Interviewer: The target is a bacterial DsrE family protein: MCANAELPPFRLSRVPKILVHMTSGPESPTRAALGFLVAKAAVEEGHEVVLFLAGDSVQLLRDSVLDSLVGLGTGSLRESYDAVVASGARIYASGMSSKARGLGEEDLDDKPVELAMPNKLVQLALESDRVLTY

The starting binder is a nanobody: QVQLVETGGGLVQAGGSLRLSCAASGNFLRIVVFGWYRQAPGKQRELVAAIFYRGRTYYADSVQGRFTISRDNAKNAVYLQMNSLTPEDTAVYFCNATVLTGRPGRRFYDYWGQGTQVTVSS

Co-folded model of the target and the binder:
Amino acid sequence: MCANAELPPFRLSRVPKILVHMTSGPESPTRAALGFLVAKAAVEEGHEVVLFLAGDSVQLLRDSVLDSLVGLGTGSLRESYDAVVASGARIYASGMSSKARGLGEEDLDDKPVELAMPNKLVQLALESDRVLTY
Amino acid sequence: QVQLVETGGGLVQAGGSLRLSCAASGNFLRIVVFGWYRQAPGKQRELVAAIFYRGRTYYADSVQGRFTISRDNAKNAVYLQMNSLTPEDTAVYFCNATVLTGRPGRRFYDYWGQGTQVTVSS
Repeated sequence: MCANAELPPFRLSRVPKILVHMTSGPESPTRAALGFLVAKAAVEEGHEVVLFLAGDSVQLLRDSVLDSLVGLGTGSLRESYDAVVASGARIYASGMSSKARGLGEEDLDDKPVELAMPNKLVQLALESDRVLTY
Repeated sequence: QVQLVETGGGLVQAGGSLRLSCAASGNFLRIVVFGWYRQAPGKQRELVAAIFYRGRTYYADSVQGRFTISRDNAKNAVYLQMNSLTPEDTAVYFCNATVLTGRPGRRFYDYWGQGTQVTVSS
């Protein structure tokens, strides 16, 4: 009895996986907004997306920044962030970058963001089909 | 560990309304995001709406203005009020929860309900 040996629904084929590695924060608003906008475009095309925020980009996780940051020609950061999270993309943020910049539990308690160290970024890059950096 | 139970599906005529409910039970610290997804026969499952812990909402373009998502954090429940329904809204609707567990490292897990059928006749 050979059921679904050839082509099951999501079968053994892989969905393309894209790592969006972000280092730009509110000091570079267009680049920061583009990172999330590109992540949004990727989830809308059905790709698996994971984000890793390091350096100044962790500041984007403050609600005051999320709610106010708009890049030139990008639309709002909050809109792209909400779309990405609602679509189930995974978000990691550097634990050291976060601590250094004073992100605390109040900034993160309503966000599905895991804190991680540089070894996780390397692991994610090795697991992904493509890496985009902003 | 976490169970999601949907209710409220059924058969309705075009132009009508339905309200879906989903309650979460089990061991967790917080549900940071509730979502409603739907899957029509032969199509991929698609996001319909999501609501964050503090009440911010997100809607797919196809339902914007017709559907309203809300949540009750005390009951760990999420709701989807669906108005002005059309046959294109016919699908199985699934509740999804992104859950912060008590495990070290801020671990998040996604849980899914079994789904509830919504059928909109012309």

Where does it sit?

Designer: Against the target's helix carrying Asp82, Val85 and Ala86, and its loop from Asp109 to Val113. Numbering is sequential along each chain, not an antibody scheme. All structures and binding effects here are computed, not measured.

Interviewer: Does mutating the binder's Val32 to Met and Tyr58 to Lys hurt binding?

Designer: Yes, severely, in the prediction. CDR1's Val32 packs against target Asp110 and Pro112, and CDR2's Tyr58 against the helix. With both changed, no reliable pose emerges, so neither can be singled out.

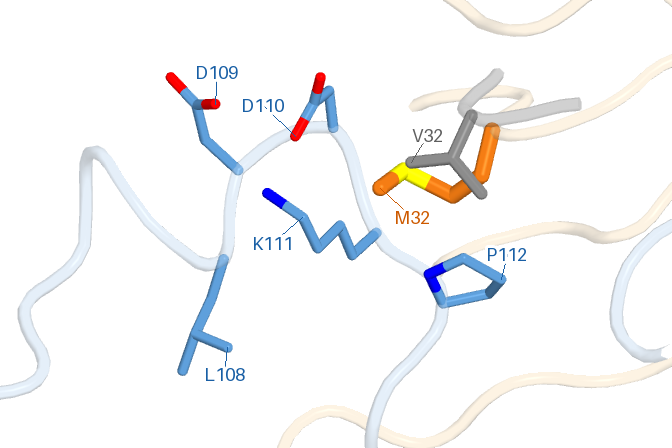
Val32 to Met near target Asp110 and Pro112, with the old side chain gray, the new one orange and target residues blue. Dashes in these pictures mark polar contacts in a single prediction; the description keeps to bonds found in a majority of the models.

Interviewer: Imagine only Arg54 to Asp, in CDR2. How does affinity compare?

Designer: Predicted affinity is far lower. Arg54 forms salt bridges with target Asp109 and Asp110. The variant has no dependable pose, plausibly because an acid now faces two acids.

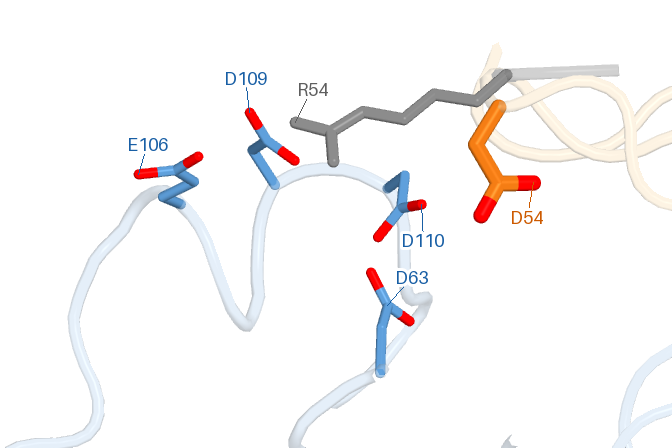
Arg54 to Asp, overlaid on the earlier pose, near target Asp109 and Asp110.

Interviewer: Would Phe52 to Tyr bind better or worse?

Designer: Worse, as modelled. This CDR2 ring rests on target Asp82 and Val85. Tyrosine adds a hydrogen bond to Asp82 and reaches Tyr81 and Asp110, but the binder's Ala50 and Arg56 lose packing on the helix, which may outweigh the gains.

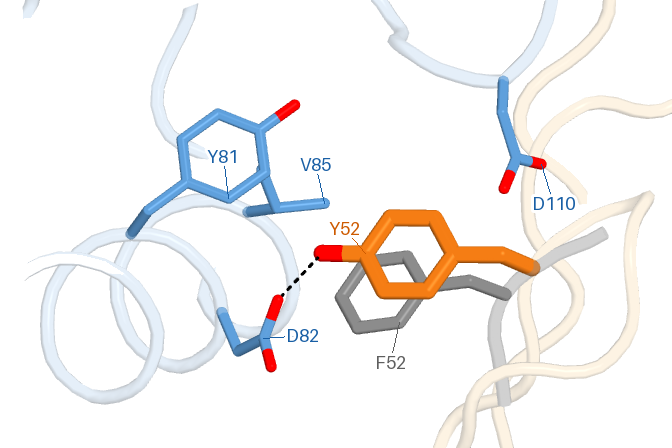
Phe52 to Tyr beside target Tyr81, Asp82, Val85 and Asp110.

Interviewer: Do Val33 to Asp and Arg54 to Pro hurt?

Designer: Yes, predicted binding collapses. CDR1's Val33 grazes target Val85 and Pro112, an unlikely home for a charge, and proline cannot make Arg54's salt bridges. With no convincing pose, either could be responsible.

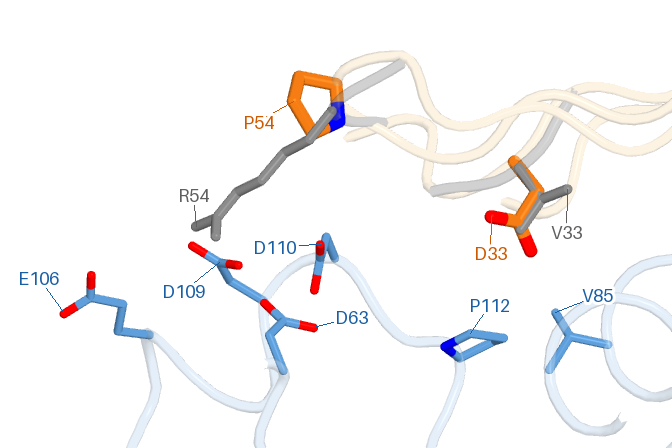
Arg54 to Pro and Val33 to Asp, overlaid on the earlier pose, near target Val85, Asp109, Asp110 and Pro112.

Interviewer: Suppose Ala50 to Trp, Phe52 to Val and Arg54 to Asn together?

Designer: Expected affinity is much lower, again without a trustworthy pose. Tryptophan may crowd target Ala86, which Ala50 touches, while valine removes the ring on the helix and asparagine removes the charge facing the acidic loop.

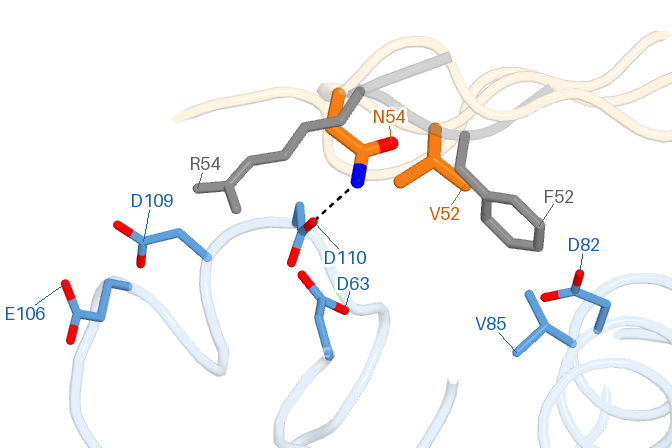
Arg54 to Asn and Phe52 to Val near target Asp82, Val85, Asp109 and Asp110.

Interviewer: Better or worse with Val33 to Ile and Tyr58 to His?

Designer: Better, by prediction, and this candidate becomes the current lead. The longer isoleucine packs on target Val85 and Pro112, which valine only brushes. Histidine keeps Ala83 and Ala86 but leaves Asp82. Fuller nonpolar packing may help, though the mutations share the credit.

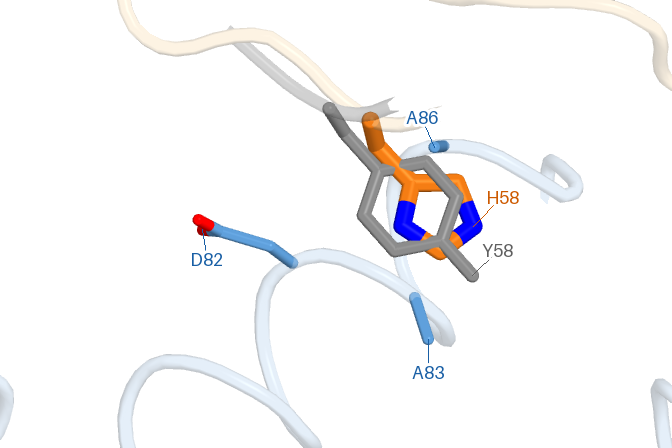
Tyr58 to His beside target Asp82, Ala83 and Ala86.

Interviewer: Do Arg30 to Lys, Thr98 to Lys and Gly102 to Ser hurt?

Designer: No, they improve computed binding, and all three carry forward. In CDR1, Lys30 forms a salt bridge with target Asp109, which arginine scarcely touches in the preceding lead. In CDR3, position 98 trades a glancing contact with target Pro112 for light ones around Ala86, while position 102 has no steady partner either way. The bridge is a plausible contributor, but isn't isolated.

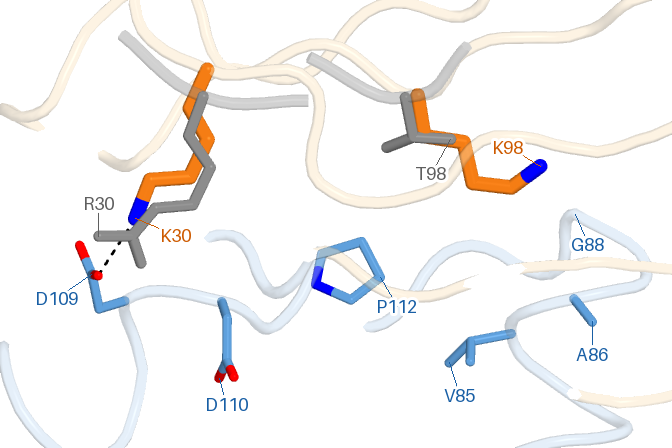
Arg30 to Lys and Thr98 to Lys near target Ala86, Gly88, Asp109 and Pro112.

Interviewer: Picture Val32 to Asn, Lys98 to Tyr and Arg106 to Phe. How does affinity compare?

Designer: It is predicted to fall sharply. Asn32 and Tyr98 gain hydrogen bonds to the target backbone at Asp109 and Gly88. But CDR3's Arg106 bridges to target Glu105 and bonds to the backbone of Leu108, Lys111 and Val113, whereas phenylalanine only packs. Losing that network looks costly.

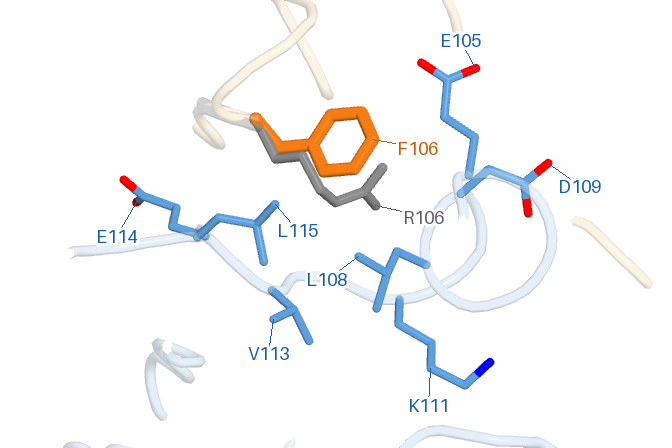
Arg106 to Phe near target Glu105, Leu108, Lys111 and Val113.

Interviewer: Would Val32 to Asn alone be better or worse?

Designer: Better in the model, making it the current lead. Asparagine hardly touches target Asp110, giving up valine's packing there and on Lys111. The pose shifts: the binder's Lys98 bonds to Ala86's backbone and its Leu100 settles on Asp110 and Pro112, although Lys30 loses its Asp109 bridge. The benefit seems indirect, and the previous loss now points toward Tyr98, Phe106 or both.

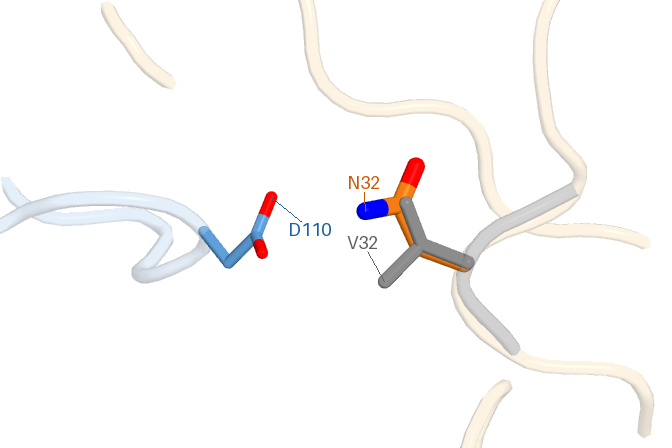
Val32 to Asn near target Asp110, with the old binder overlaid on the new pose.

Interviewer: Do His58 to Leu and Arg107 to Gln hurt?

Designer: Yes, heavily, as computed. Position 58 moves from target Ala83 to Ala86, and framework Leu47 loses Ala86 as the pose shifts. In CDR3, glutamine relieves Arg107's like-charge pairing with target Arg90 but also loses the packing there. Which mutation matters more is unclear.

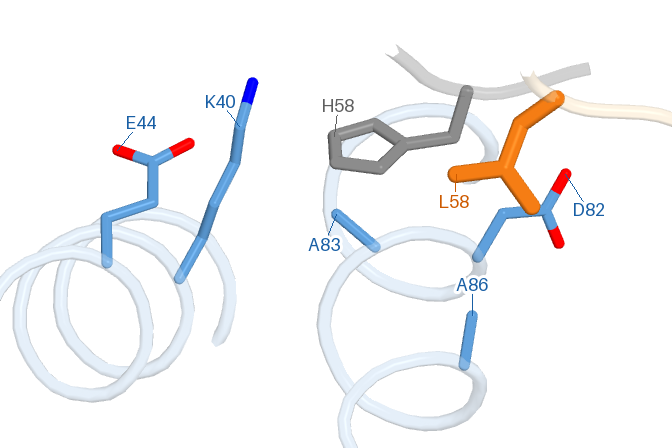
His58 to Leu near target Asp82, Ala83 and Ala86.

Interviewer: Imagine Phe52 to Ile with Gly105 to Arg. What happens to affinity?

Designer: Modelled affinity drops a long way. Isoleucine leaves target Asp82 and Val85 for Asp110, and CDR3's new Arg105 merely skims the target. The shifted binder loses helix contacts from Ile33, Arg56 and Lys98, suggesting that the phenyl ring helps seat it.

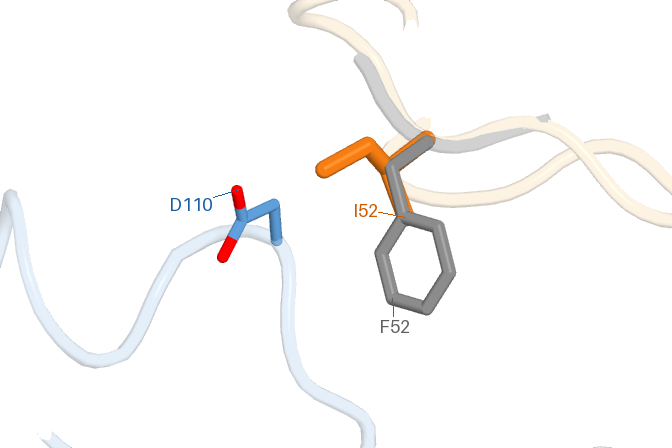
Phe52 to Ile near target Asp110, with the old binder overlaid on the new pose.

Interviewer: Is Arg107 to Glu better or worse?

Designer: Neither; predicted binding is about the same, so the current lead stays. Glutamate keeps the packing on target Arg90 and turns a like-charge pairing into a salt bridge. The contacts don't explain why that brings no gain.

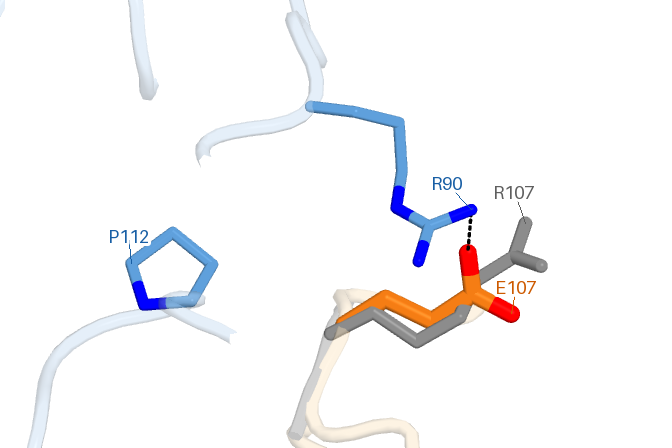
Arg107 to Glu near target Arg90 and Pro112.

Interviewer: Does Arg56 to Asp hurt?

Designer: Yes, it is expected to weaken binding. This CDR2 arginine bridges to target Asp82 and packs against Arg78 despite their shared charge. Aspartate loses both contacts and sits near Asp82, probably repelling it.

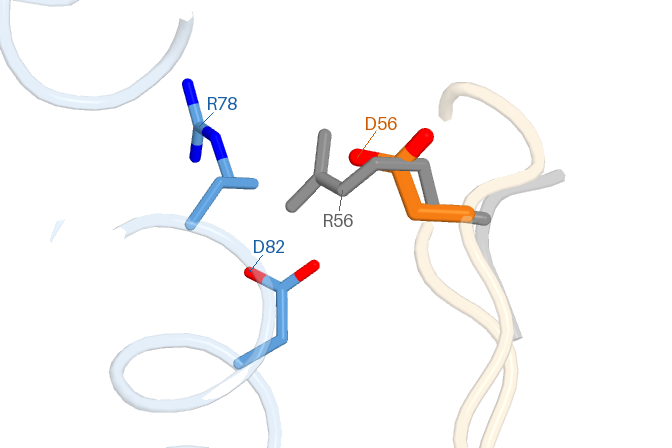
Arg56 to Asp near target Arg78 and Asp82.

Interviewer: Suppose Lys98 to Arg and Arg103 to Asn. How does that compare?

Designer: Predicted affinity is lower. Arg98 swaps the bond to target Ala86 for backbone bonds at Gly88 and Ala89, near the positive Arg90. Asn103 loses CDR3 arginine's salt bridge with target Glu105. The pose shifts and the binder's Leu100 lets go, so several losses could contribute.

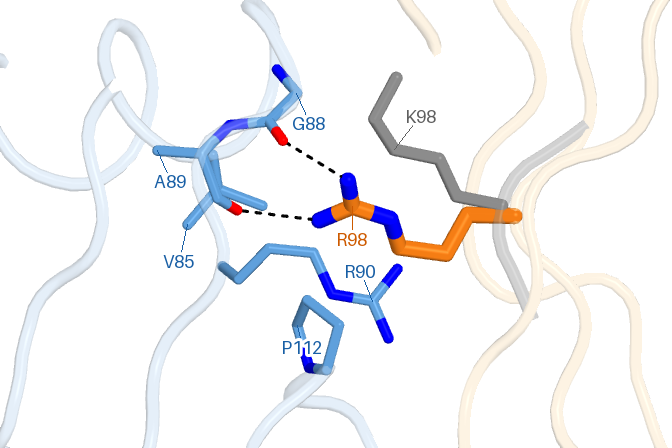
Lys98 to Arg near target Gly88, Ala89 and Arg90, with the old binder overlaid on the new pose.

Interviewer: Would Asn32 to Pro be better or worse?

Designer: Worse, according to the prediction. Proline packs on target Asp110 and Lys111, much as valine does, but the binder shifts and loses the Lys98 bond and Leu100 packing. Close contact here seems to compete with those CDR3 contacts.

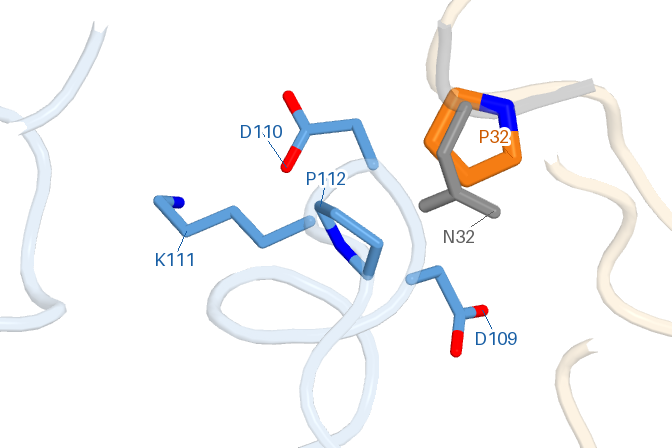
Asn32 to Pro near target Asp110 and Lys111, with the old binder overlaid on the new pose.

Interviewer: Do Ile33 to Phe, Leu100 to Ile and Arg107 to Asn hurt?

Designer: Yes, computed binding is far weaker. Phe33 extends from target Val85 to Ala86, but Ile100 keeps only Pro112, and Asn107 leaves Arg90. The shifted binder also loses Lys98's bond and Arg103's bridge. No single mutation can be blamed.

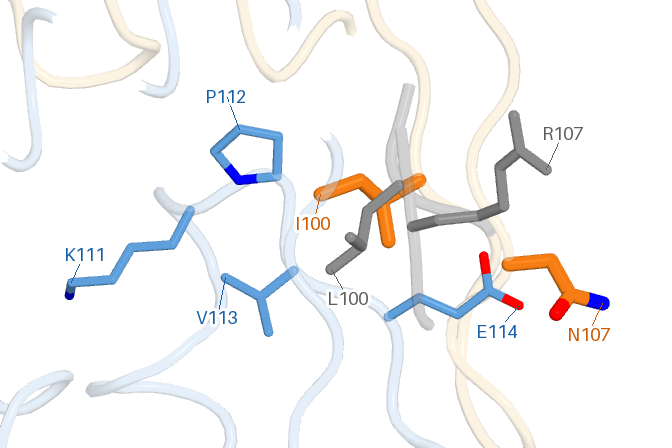
Leu100 to Ile and Arg107 to Asn near target Pro112 and Glu114, with the old binder overlaid on the new pose.

Interviewer: Imagine just Lys98 to Gln. How does affinity compare?

Designer: Lower, in the model. Glutamine packs on target Pro112 instead of bonding to Ala86's backbone, and the binder's Leu100 loses its packing as the pose shifts. Lysine's reach and charged tip may hold that arrangement together.

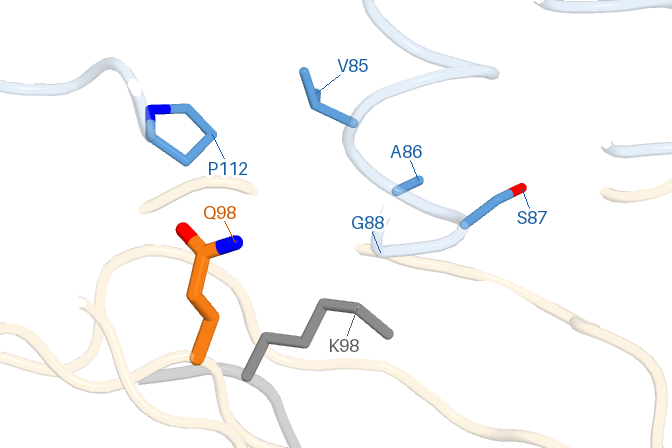
Lys98 to Gln near target Ala86 and Pro112.

Interviewer: Which candidate is best overall?

Designer: The one combining Arg30 to Lys, Val32 to Asn, Val33 to Ile, Tyr58 to His, Thr98 to Lys and Gly102 to Ser. It is predicted to bind far better than the start, with a confidently modelled interface: QVQLVETGGGLVQAGGSLRLSCAASGNFLKINIFGWYRQAPGKQRELVAAIFYRGRTHYADSVQGRFTISRDNAKNAVYLQMNSLTPEDTAVYFCNAKVLTSRPGRRFYDYWGQGTQVTVSS

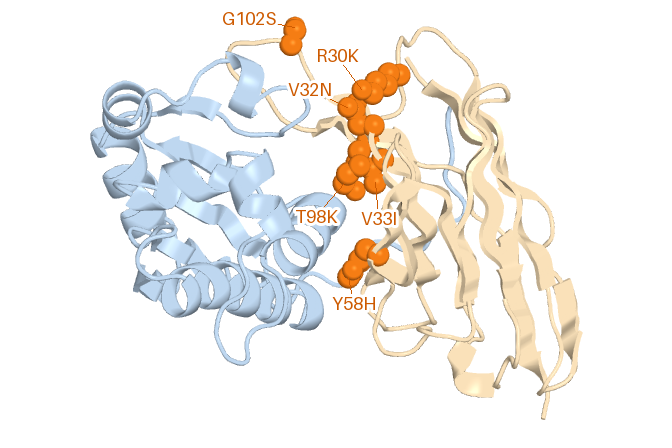
The final complex, with the target pale blue, the binder pale orange and the mutated side chains as orange spheres.

Interviewer: So what does this target want from a binder?

Designer: The predictions favor nonpolar or ring side chains on its helix: the binder's Ile33 and Phe52 on target Val85, Leu47 on Ala86 and His58 on Ala83, with Tyr37 and Lys98 bonding to Ala86's backbone. The binder's Leu100 and Phe108 cover target Pro112, an arrangement apparently helped by a lightly touching Asn32.

They also favor positive side chains facing the target's acids: Lys30 at Asp110, Arg56 at Asp82, and Arg103 and Arg106 at Glu105. Binder position 107 tolerates either charge. They disfavor aspartate at binder positions 54 and 56, replacing Phe52 or Lys98, and gaining local contacts at the expense of the overall pose.